# Designing a minibinder against cytochrome c oxidase assembly factor 6

The target is a homolog of cytochrome c oxidase assembly factor 6 from Pancrustacea, possibly a single domain of the protein. Its site is a largely helical surface on which aromatic side chains lie among positively charged ones.

Target sequence: MSSKEEFLSKSQRTQCWSSRDNFWECLRCNNDKVEKCSDLRENYEKACPIQWVKHFDRKYNYLKFKEKMEKEGYEPLNEK

Starting binder, 86 residues: GEEEEREILLQMMEFEFYDFKAFVEKNKDNEEFQKILSKMERLLNKMKKSSTPRERLEYVDEMLALMEAFFDEEFFEKKKKKKKKQ

Co-folded model of the target and the binder:
Amino acid sequence: MSSKEEFLSKSQRTQCWSSRDNFWECLRCNNDKVEKCSDLRENYEKACPIQWVKHFDRKYNYLKFKEKMEKEGYEPLNEK
Amino acid sequence: GEEEEREILLQMMEFEFYDFKAFVEKNKDNEEFQKILSKMERLLNKMKKSSTPRERLEYVDEMLALMEAFFDEEFFEKKKKKKKKQ
């Protein structure tokens, strides 16, 4: 039990980031409805330290916002 | 509008900063954490004084990169190596 409180391995880092990406893709496909992605959310929370989860949750929203800004800042959107 | 965008980006940076500050307070012996905290504070000040959307995105990008570099070292590296004395 003592070793689990030190560091996560590089493999565990890969698992964290992969679980994040899977969860993010599920959100994109489901209009950001977390309840439709519950299993992937659980895996993501288990694979990543809580500080990473908080960070990546904010980053997800930022990346969406950034994409919107880049489209609006470059050309107006006139779709109806 | 630009004012709404600025406020949203600032809020994202502030959340990152205050979450990290709280973490640093629980890990007070780490000098590197204090340096990262100072860099984040500088970025927040730059965001508050920013004049263009491009600048603001650059500051958020830099803030997020700082946190990911920190998280890589803090949560996924081993530091079991002892110092060697001459």

All structures and binding effects described here are computed, not observed in experiments.

The binder meets the target with its first and third helices. Its Leu9, Met12, Leu57, Val60 and Leu64 gather around target Tyr62, its Glu16 and Glu68 hydrogen-bond to target His55, and its Phe71, Phe75 and Phe76 lie against target Trp52. Each step makes three changes to the working design, the best binder so far, so an outcome belongs to all three together.

1. The Glu5→Met, Glu16→Tyr and Leu64→Trp variant shows greatly reduced predicted binding. No reliable bound structure emerges. Tyrosine cannot replace the salt bridge from Glu16 to target Arg58, and tryptophan may be too bulky for the space Leu64 fills among target His55, Lys59 and Tyr62. The starting binder remains the working design.

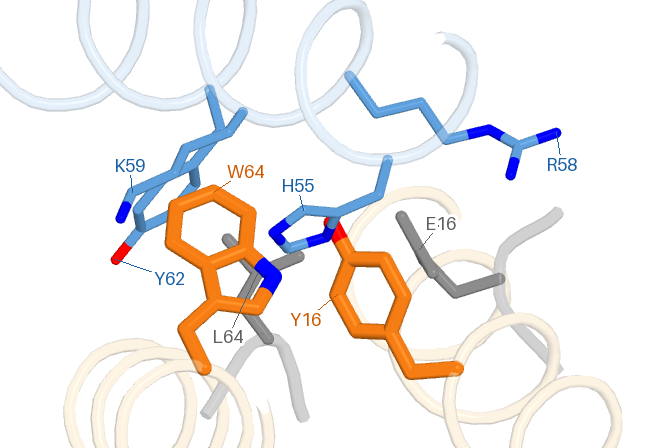
Leu64→Trp and Glu16→Tyr near target His55, Arg58, Lys59 and Tyr62, with old side chains gray, new ones orange and target residues blue. The close-ups each come from a single predicted structure, whose polar contacts are dashed; the text goes by what most predictions agree on, which may be fewer bonds.

2. Together, Phe15→Gly, Asp72→Glu and Phe75→Asn are predicted to strengthen binding. Gly15 only grazes target Arg58, against which binder Met12 now packs. Glu72 trades a salt bridge with target Arg13 for contact with Trp17, and Asn75 gives up packing on target Pro49, Gln51 and Trp52. These contacts do not readily explain the gain. All three changes are carried forward.

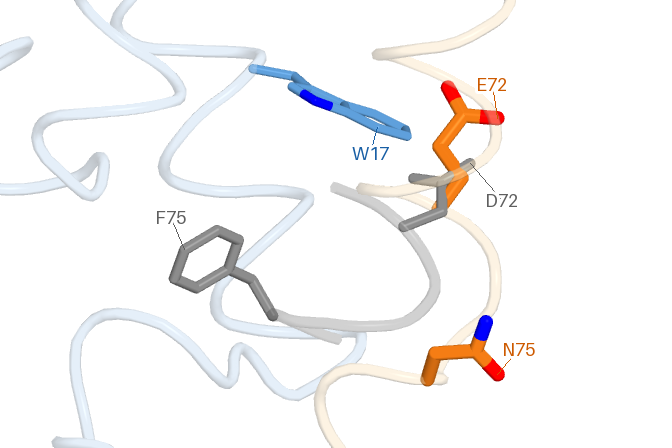
Phe75→Asn and Asp72→Glu with target Trp17, the two designs superimposed.

3. The binder with Glu5→Asn, Ile8→Phe and Phe23→Met should bind more avidly than the working design. Asn5 and Phe8 both rest on target Phe65, where pairing two aromatic rings may improve the fit. Met23 preserves contact with target Gln51, and binder Met67 gains contact with target His55. This becomes the working design.

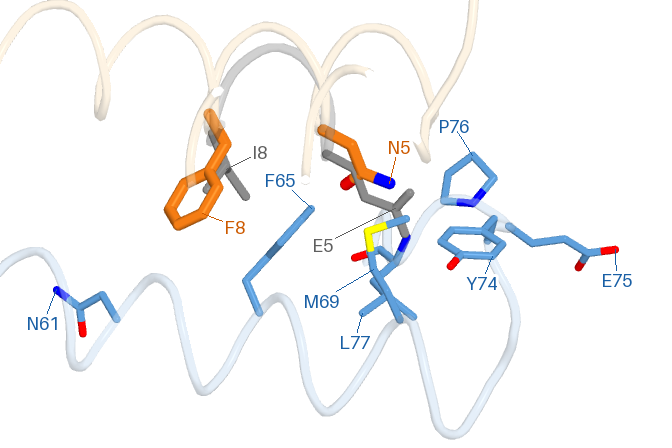
Glu5→Asn and Ile8→Phe near target Asn61, Phe65, Met69 and Pro76.

4. Here Leu9→Met, Leu57→Met and Glu68→Asp lower predicted binding. Both leucines pack on target Tyr62, whereas neither methionine does, although the backbone hydrogen bond from position 57 survives. Asp68 keeps its polar links to target His55 and Lys59 but stops packing on the histidine. Poorer coverage of these two rings is a plausible cause, and the changes are dropped.

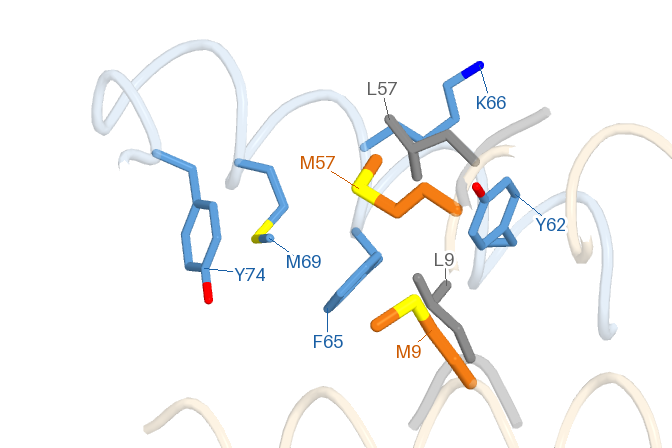
Leu57→Met and Leu9→Met near target Tyr62, Phe65, Lys66 and Met69.

5. With Glu16→Ala, Phe71→Ala and Phe76→Val, the computed trend in binding is downward. Ala16 forfeits both the hydrogen bond to target His55 and the salt bridge to Arg58. Ala71 reaches only target Trp52, where phenylalanine also covers Gln51 and His55, and the binder shifts. Position 76 has no stable contact before or after, so the alanines are the likelier culprits. The working design stands.

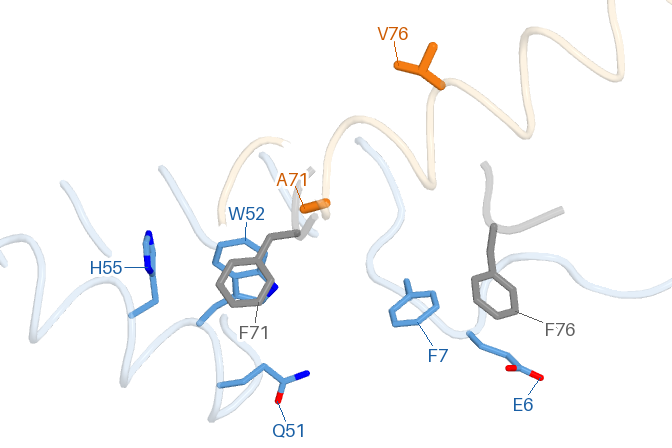
Phe71→Ala and Phe76→Val near target Gln51, Trp52 and His55.

6. Combining Gly1→Trp, Phe71→Thr and Glu72→Trp gives a looser predicted binder. Small, polar Thr71 holds none of the phenylalanine's contacts. The binder moves, bringing its Trp72 and Met67 against target Trp52, but this apparently fails to compensate. Trp1, like the glycine, merely brushes the target. None of the changes is kept.

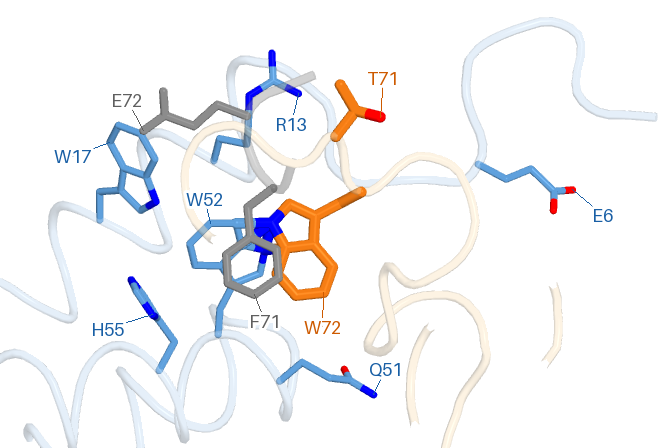
Phe71→Thr and Glu72→Trp near target Trp17, Gln51, Trp52 and His55.

7. The Phe8→Trp, Leu57→Phe and Glu68→Leu variant shows reduced binding in the model. Both larger rings extend their reach, Trp8 to target Asn61 and Tyr62, and Phe57 to target Lys66 and Met69. Leu68, however, loses the hydrogen bond to target His55 and the salt bridge to Lys59, and the binder shifts. Added packing seems a poor substitute for these polar links, and the variant is set aside.

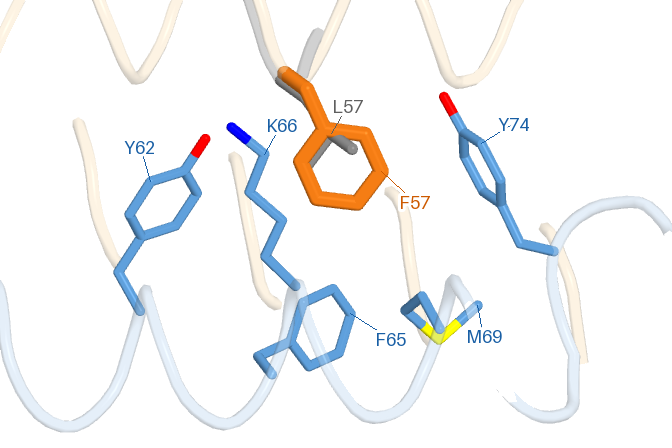
Leu57→Phe near target Tyr62, Phe65, Lys66, Met69 and Tyr74.

8. In combination, Phe71→Leu, Glu73→His and Lys79→Ala are predicted to strengthen binding. Leu71 retains target Gln51 and Trp52 while releasing His55. As the binder resettles, its Glu68 and Glu72 pack on target Trp52, and Glu72 forms a salt bridge with target Arg13. Ala79 meets target Phe7, while His73 makes no lasting contact. Leucine may give neighboring residues room to approach. All three changes join the working design.

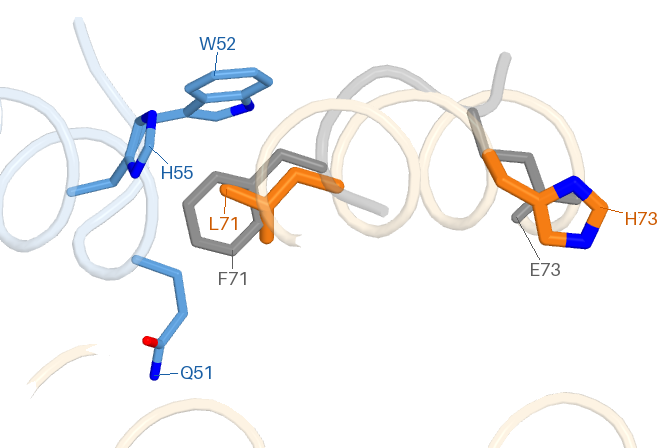
Phe71→Leu and Glu73→His near target Gln51, Trp52 and His55, the two designs superimposed.

9. The binder with Asn5→Ser, Leu57→Gly and Lys78→Arg should bind less avidly than the working design. Gly57 keeps the backbone hydrogen bond to target Tyr62 but has no side chain to cover that ring or Phe65. This loss probably outweighs the new salt bridge from Arg78 to target Glu6. Ser5 still touches target Phe65. The changes are discarded.

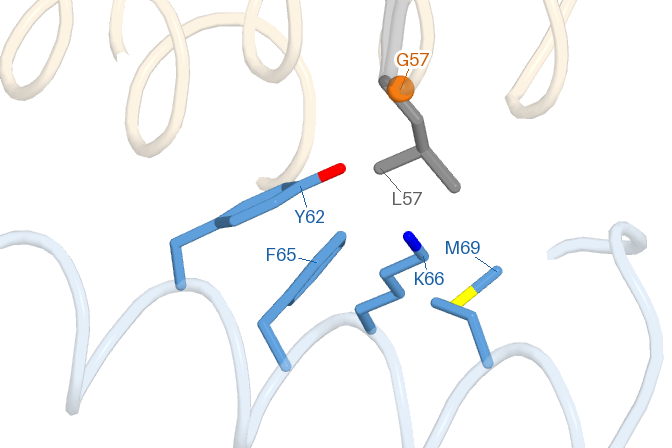
Leu57→Gly near target Tyr62, Phe65, Lys66 and Met69.

10. Here Leu9→Glu, Glu68→Arg and Glu72→Tyr sharply lower predicted binding. The complex cannot be modelled with confidence. Glu9 would put a charge against target Tyr62 and Phe65, Arg68 would face the like charge of target Lys59, and Tyr72 cannot form a salt bridge with target Arg13. Any of these could be responsible, and none is adopted.

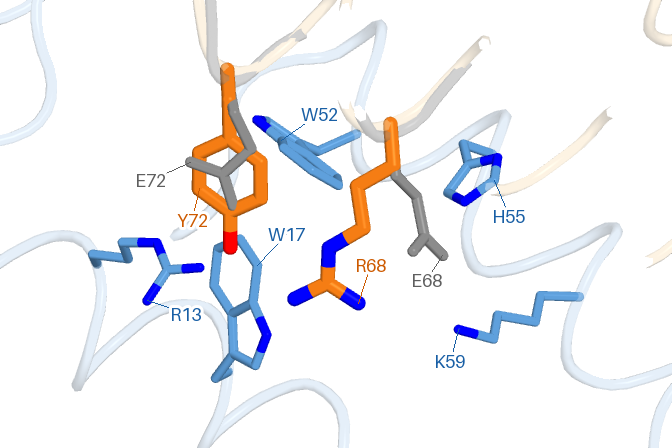
Glu68→Arg and Glu72→Tyr near target Arg13, Trp52, His55 and Lys59, the two designs superimposed.

11. For Asn5→Met, Glu16→Met and Lys82→Tyr, predicted binding moves downward. Met5 adds contact with target Met69, and Tyr82 with target Phe7. Met16 still lies along target Arg58 but can neither pair with its charge nor replace the hydrogen bond to His55. As in step 7, extra nonpolar contact appears not to repay a lost carboxylate. The working design is unchanged.

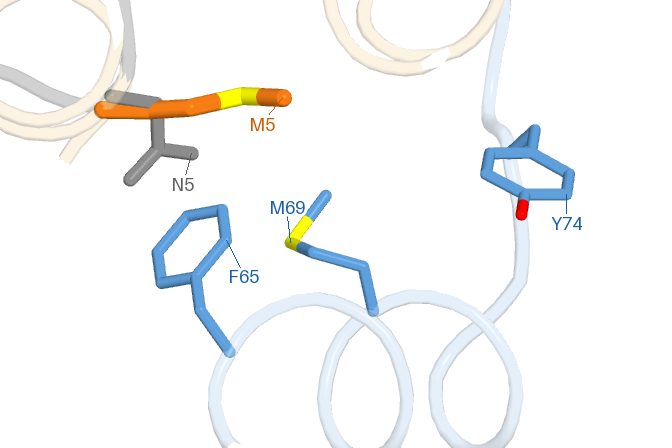
Asn5→Met near target Phe65, Met69 and Tyr74.

12. The set Met12→Tyr, Arg54→Pro and Leu57→Phe yields a much looser predicted binder. Tyr12 loses target Asn61. Phe57 spreads over more of the target but loses the backbone hydrogen bond to Tyr62, and binder Asp61 stops packing on that ring. Position 54 has no stable contact either way, though proline could distort the helix there. The set is rejected.

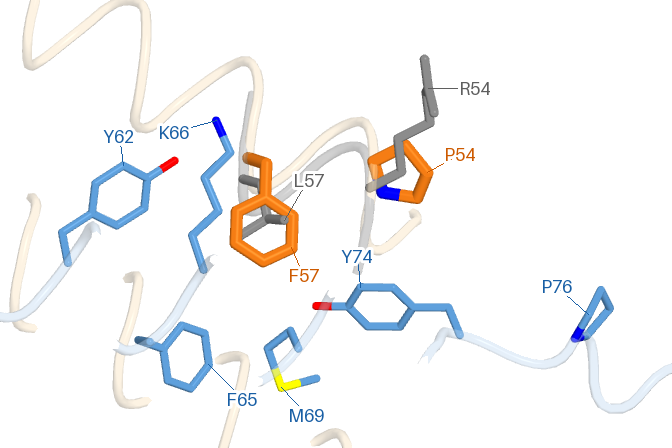
Leu57→Phe and Arg54→Pro near target Tyr62, Phe65, Lys66, Met69 and Tyr74.

13. The Phe8→Tyr, Leu9→Ile and Glu16→Asp variant shows greatly reduced computed binding. Tyr8 and Ile9 stay on target Phe65, but Ile9 and binder Asp61 no longer pack on target Tyr62. The shorter Asp16 keeps the salt bridge to target Arg58 while losing the hydrogen bond to His55. Weakening both regions at once may explain the size of the drop. Nothing is carried forward.

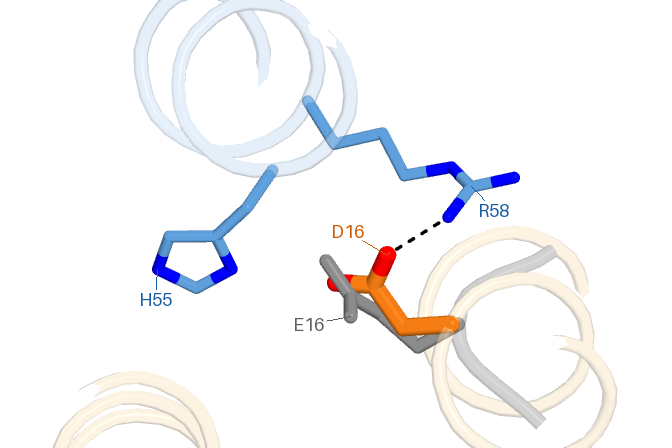
Glu16→Asp near target His55 and Arg58.

14. Jointly, Glu16→Leu, Leu64→Met and Glu68→Ala are predicted to weaken binding severely. Both hydrogen bonds to target His55 disappear, along with the salt bridges to Arg58 and Lys59. Met64 also leaves the histidine, and the binder shifts. This polar patch of the target probably needs the acidic partners it has lost, and the working design keeps them.

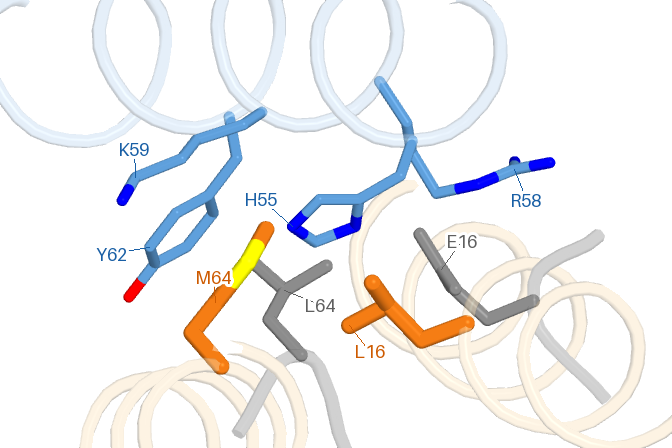
Leu64→Met and Glu16→Leu near target His55, Arg58, Lys59 and Tyr62.

15. The binder with Asn5→Asp, Glu16→Asp and Phe76→Leu should bind about as avidly as the working design. Asp5 stays on target Phe65, and position 76 still has no stable contact. This time Asp16 holds both target His55 and Arg58, suggesting that aspartate alone does not explain step 13. With no clear gain, the working design stays.

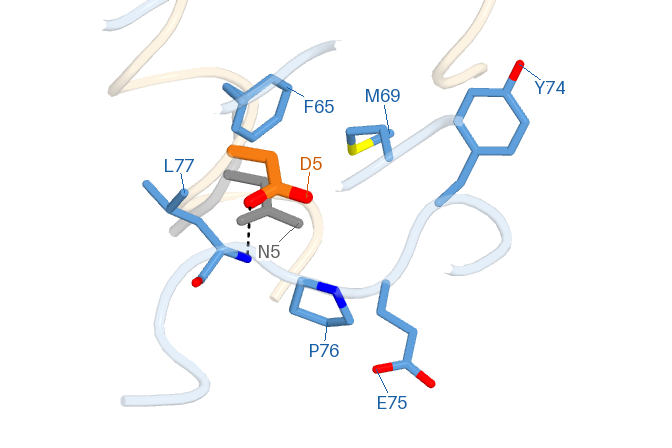
Asn5→Asp near target Phe65, Met69 and Tyr74.

16. Here Asn5→Glu, Asp19→Glu and Leu71→Thr greatly lower predicted binding. Glu5 still touches target Phe65, but Glu19 pairs with target Lys54 in place of Arg58, and Thr71 loses target Gln51. The binder shifts, and its Asn75 loses contact with target Phe7 and a hydrogen bond to the backbone of Leu8. Slippage along the third helix may be the cause. The changes are dropped.

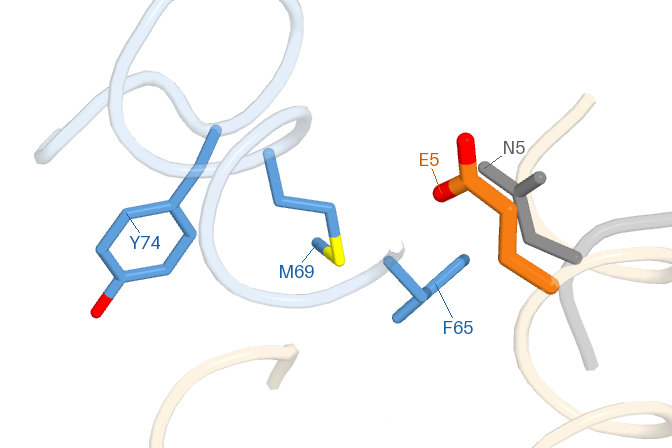
Asn5→Glu near target Phe65, Met69 and Tyr74.

17. With Met12→Phe, Glu68→Asp and Leu71→Met, the computed trend is steeply downward. Phe12 loses target Asn61, as tyrosine does in step 12. Asp68 keeps only its salt bridge to target Lys59, while Met71 trades target Gln51 for His55 and Phe56. In the shifted complex, binder Glu72 loses target Arg13 and Trp52, so even conservative changes seem able to unseat this helix. The working design stands.

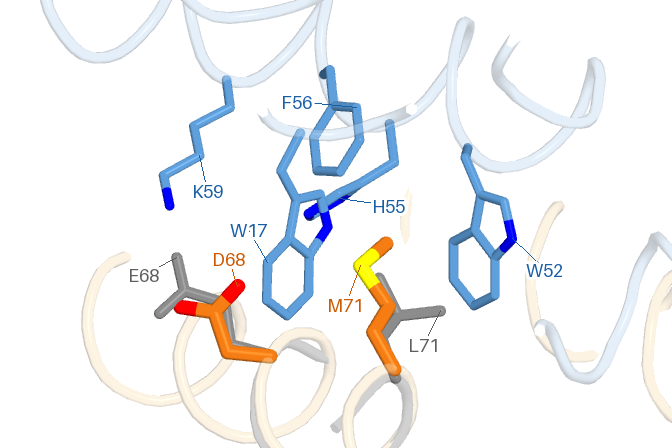
Leu71→Met and Glu68→Asp near target Trp52, His55, Phe56 and Lys59, the two designs superimposed.

18. Combining Glu16→Asp, Asp61→Asn and Glu68→Leu gives a far looser predicted binder. Asn61 of the binder packs on target Tyr62 but loses the hydrogen bond to it and the salt bridge to target Lys66. Leu68 packs on target Trp17, Trp52 and His55, yet neither it nor Asp16 hydrogen-bonds to the histidine, and the salt bridge to Lys59 is gone. These polar losses probably dominate, and the variant is set aside.

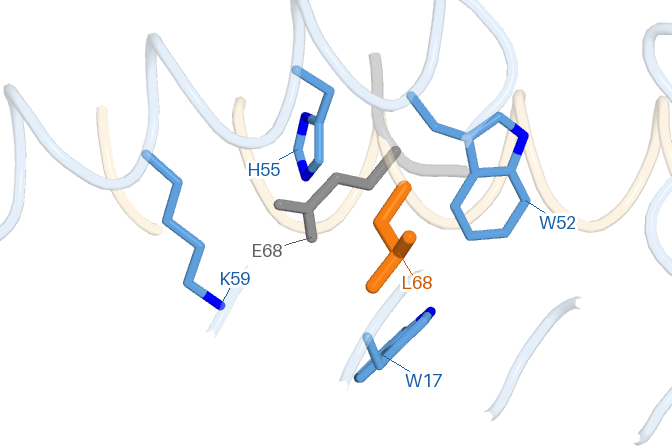
Glu68→Leu near target Trp17, Trp52, His55 and Lys59.

The best design is the one from step 8, which also carries the changes of steps 2 and 3. Its interface is modelled with confidence, and it is predicted to bind far better than the starting binder.

Final sequence: GEEENREFLLQMMEGEFYDFKAMVEKNKDNEEFQKILSKMERLLNKMKKSSTPRERLEYVDEMLALMEAFLEHENFEKAKKKKKKQ

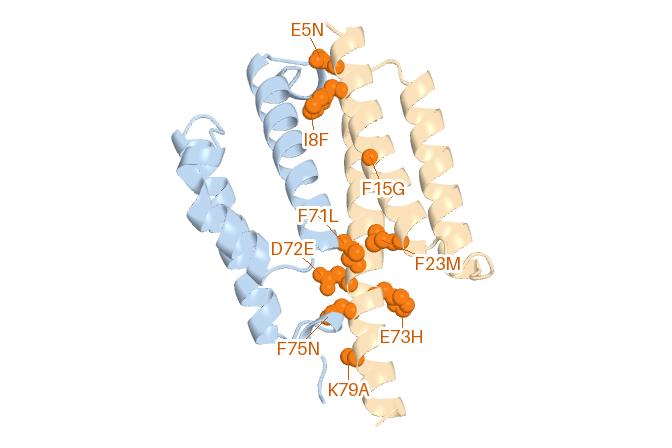
The final complex, with the target pale blue, the binder pale orange and side chains that differ from the start shown as orange spheres.

Although no change is tested alone, the predictions favor a close nonpolar fit around target Tyr62 and Phe65, supplied by binder Phe8, Leu9, Met12, Leu57, Val60 and Leu64. Near target Gln51 and Trp52 they favor leucine at binder position 71, while binder Asn75 and Ala79 meet the target loop around Phe7.

They also favor acidic partners for the target's positive charges. Binder Glu16 and Asp19 pair with target Arg58, binder Glu68 with target Lys59, binder Asp61 with target Lys66, and binder Glu72 with target Arg13. Glu16 and Glu68 additionally hydrogen-bond to target His55. Aspartate can serve at position 16, but holds that bond less dependably.

The predictions argue against removing the charge at binder position 16, replacing Glu68, putting aromatic rings at 12 or 57, stripping the side chain from 57, or shrinking 71 to alanine or threonine. Above all, they favor keeping the salt bridges and hydrogen bonds over trading them for broader nonpolar contact.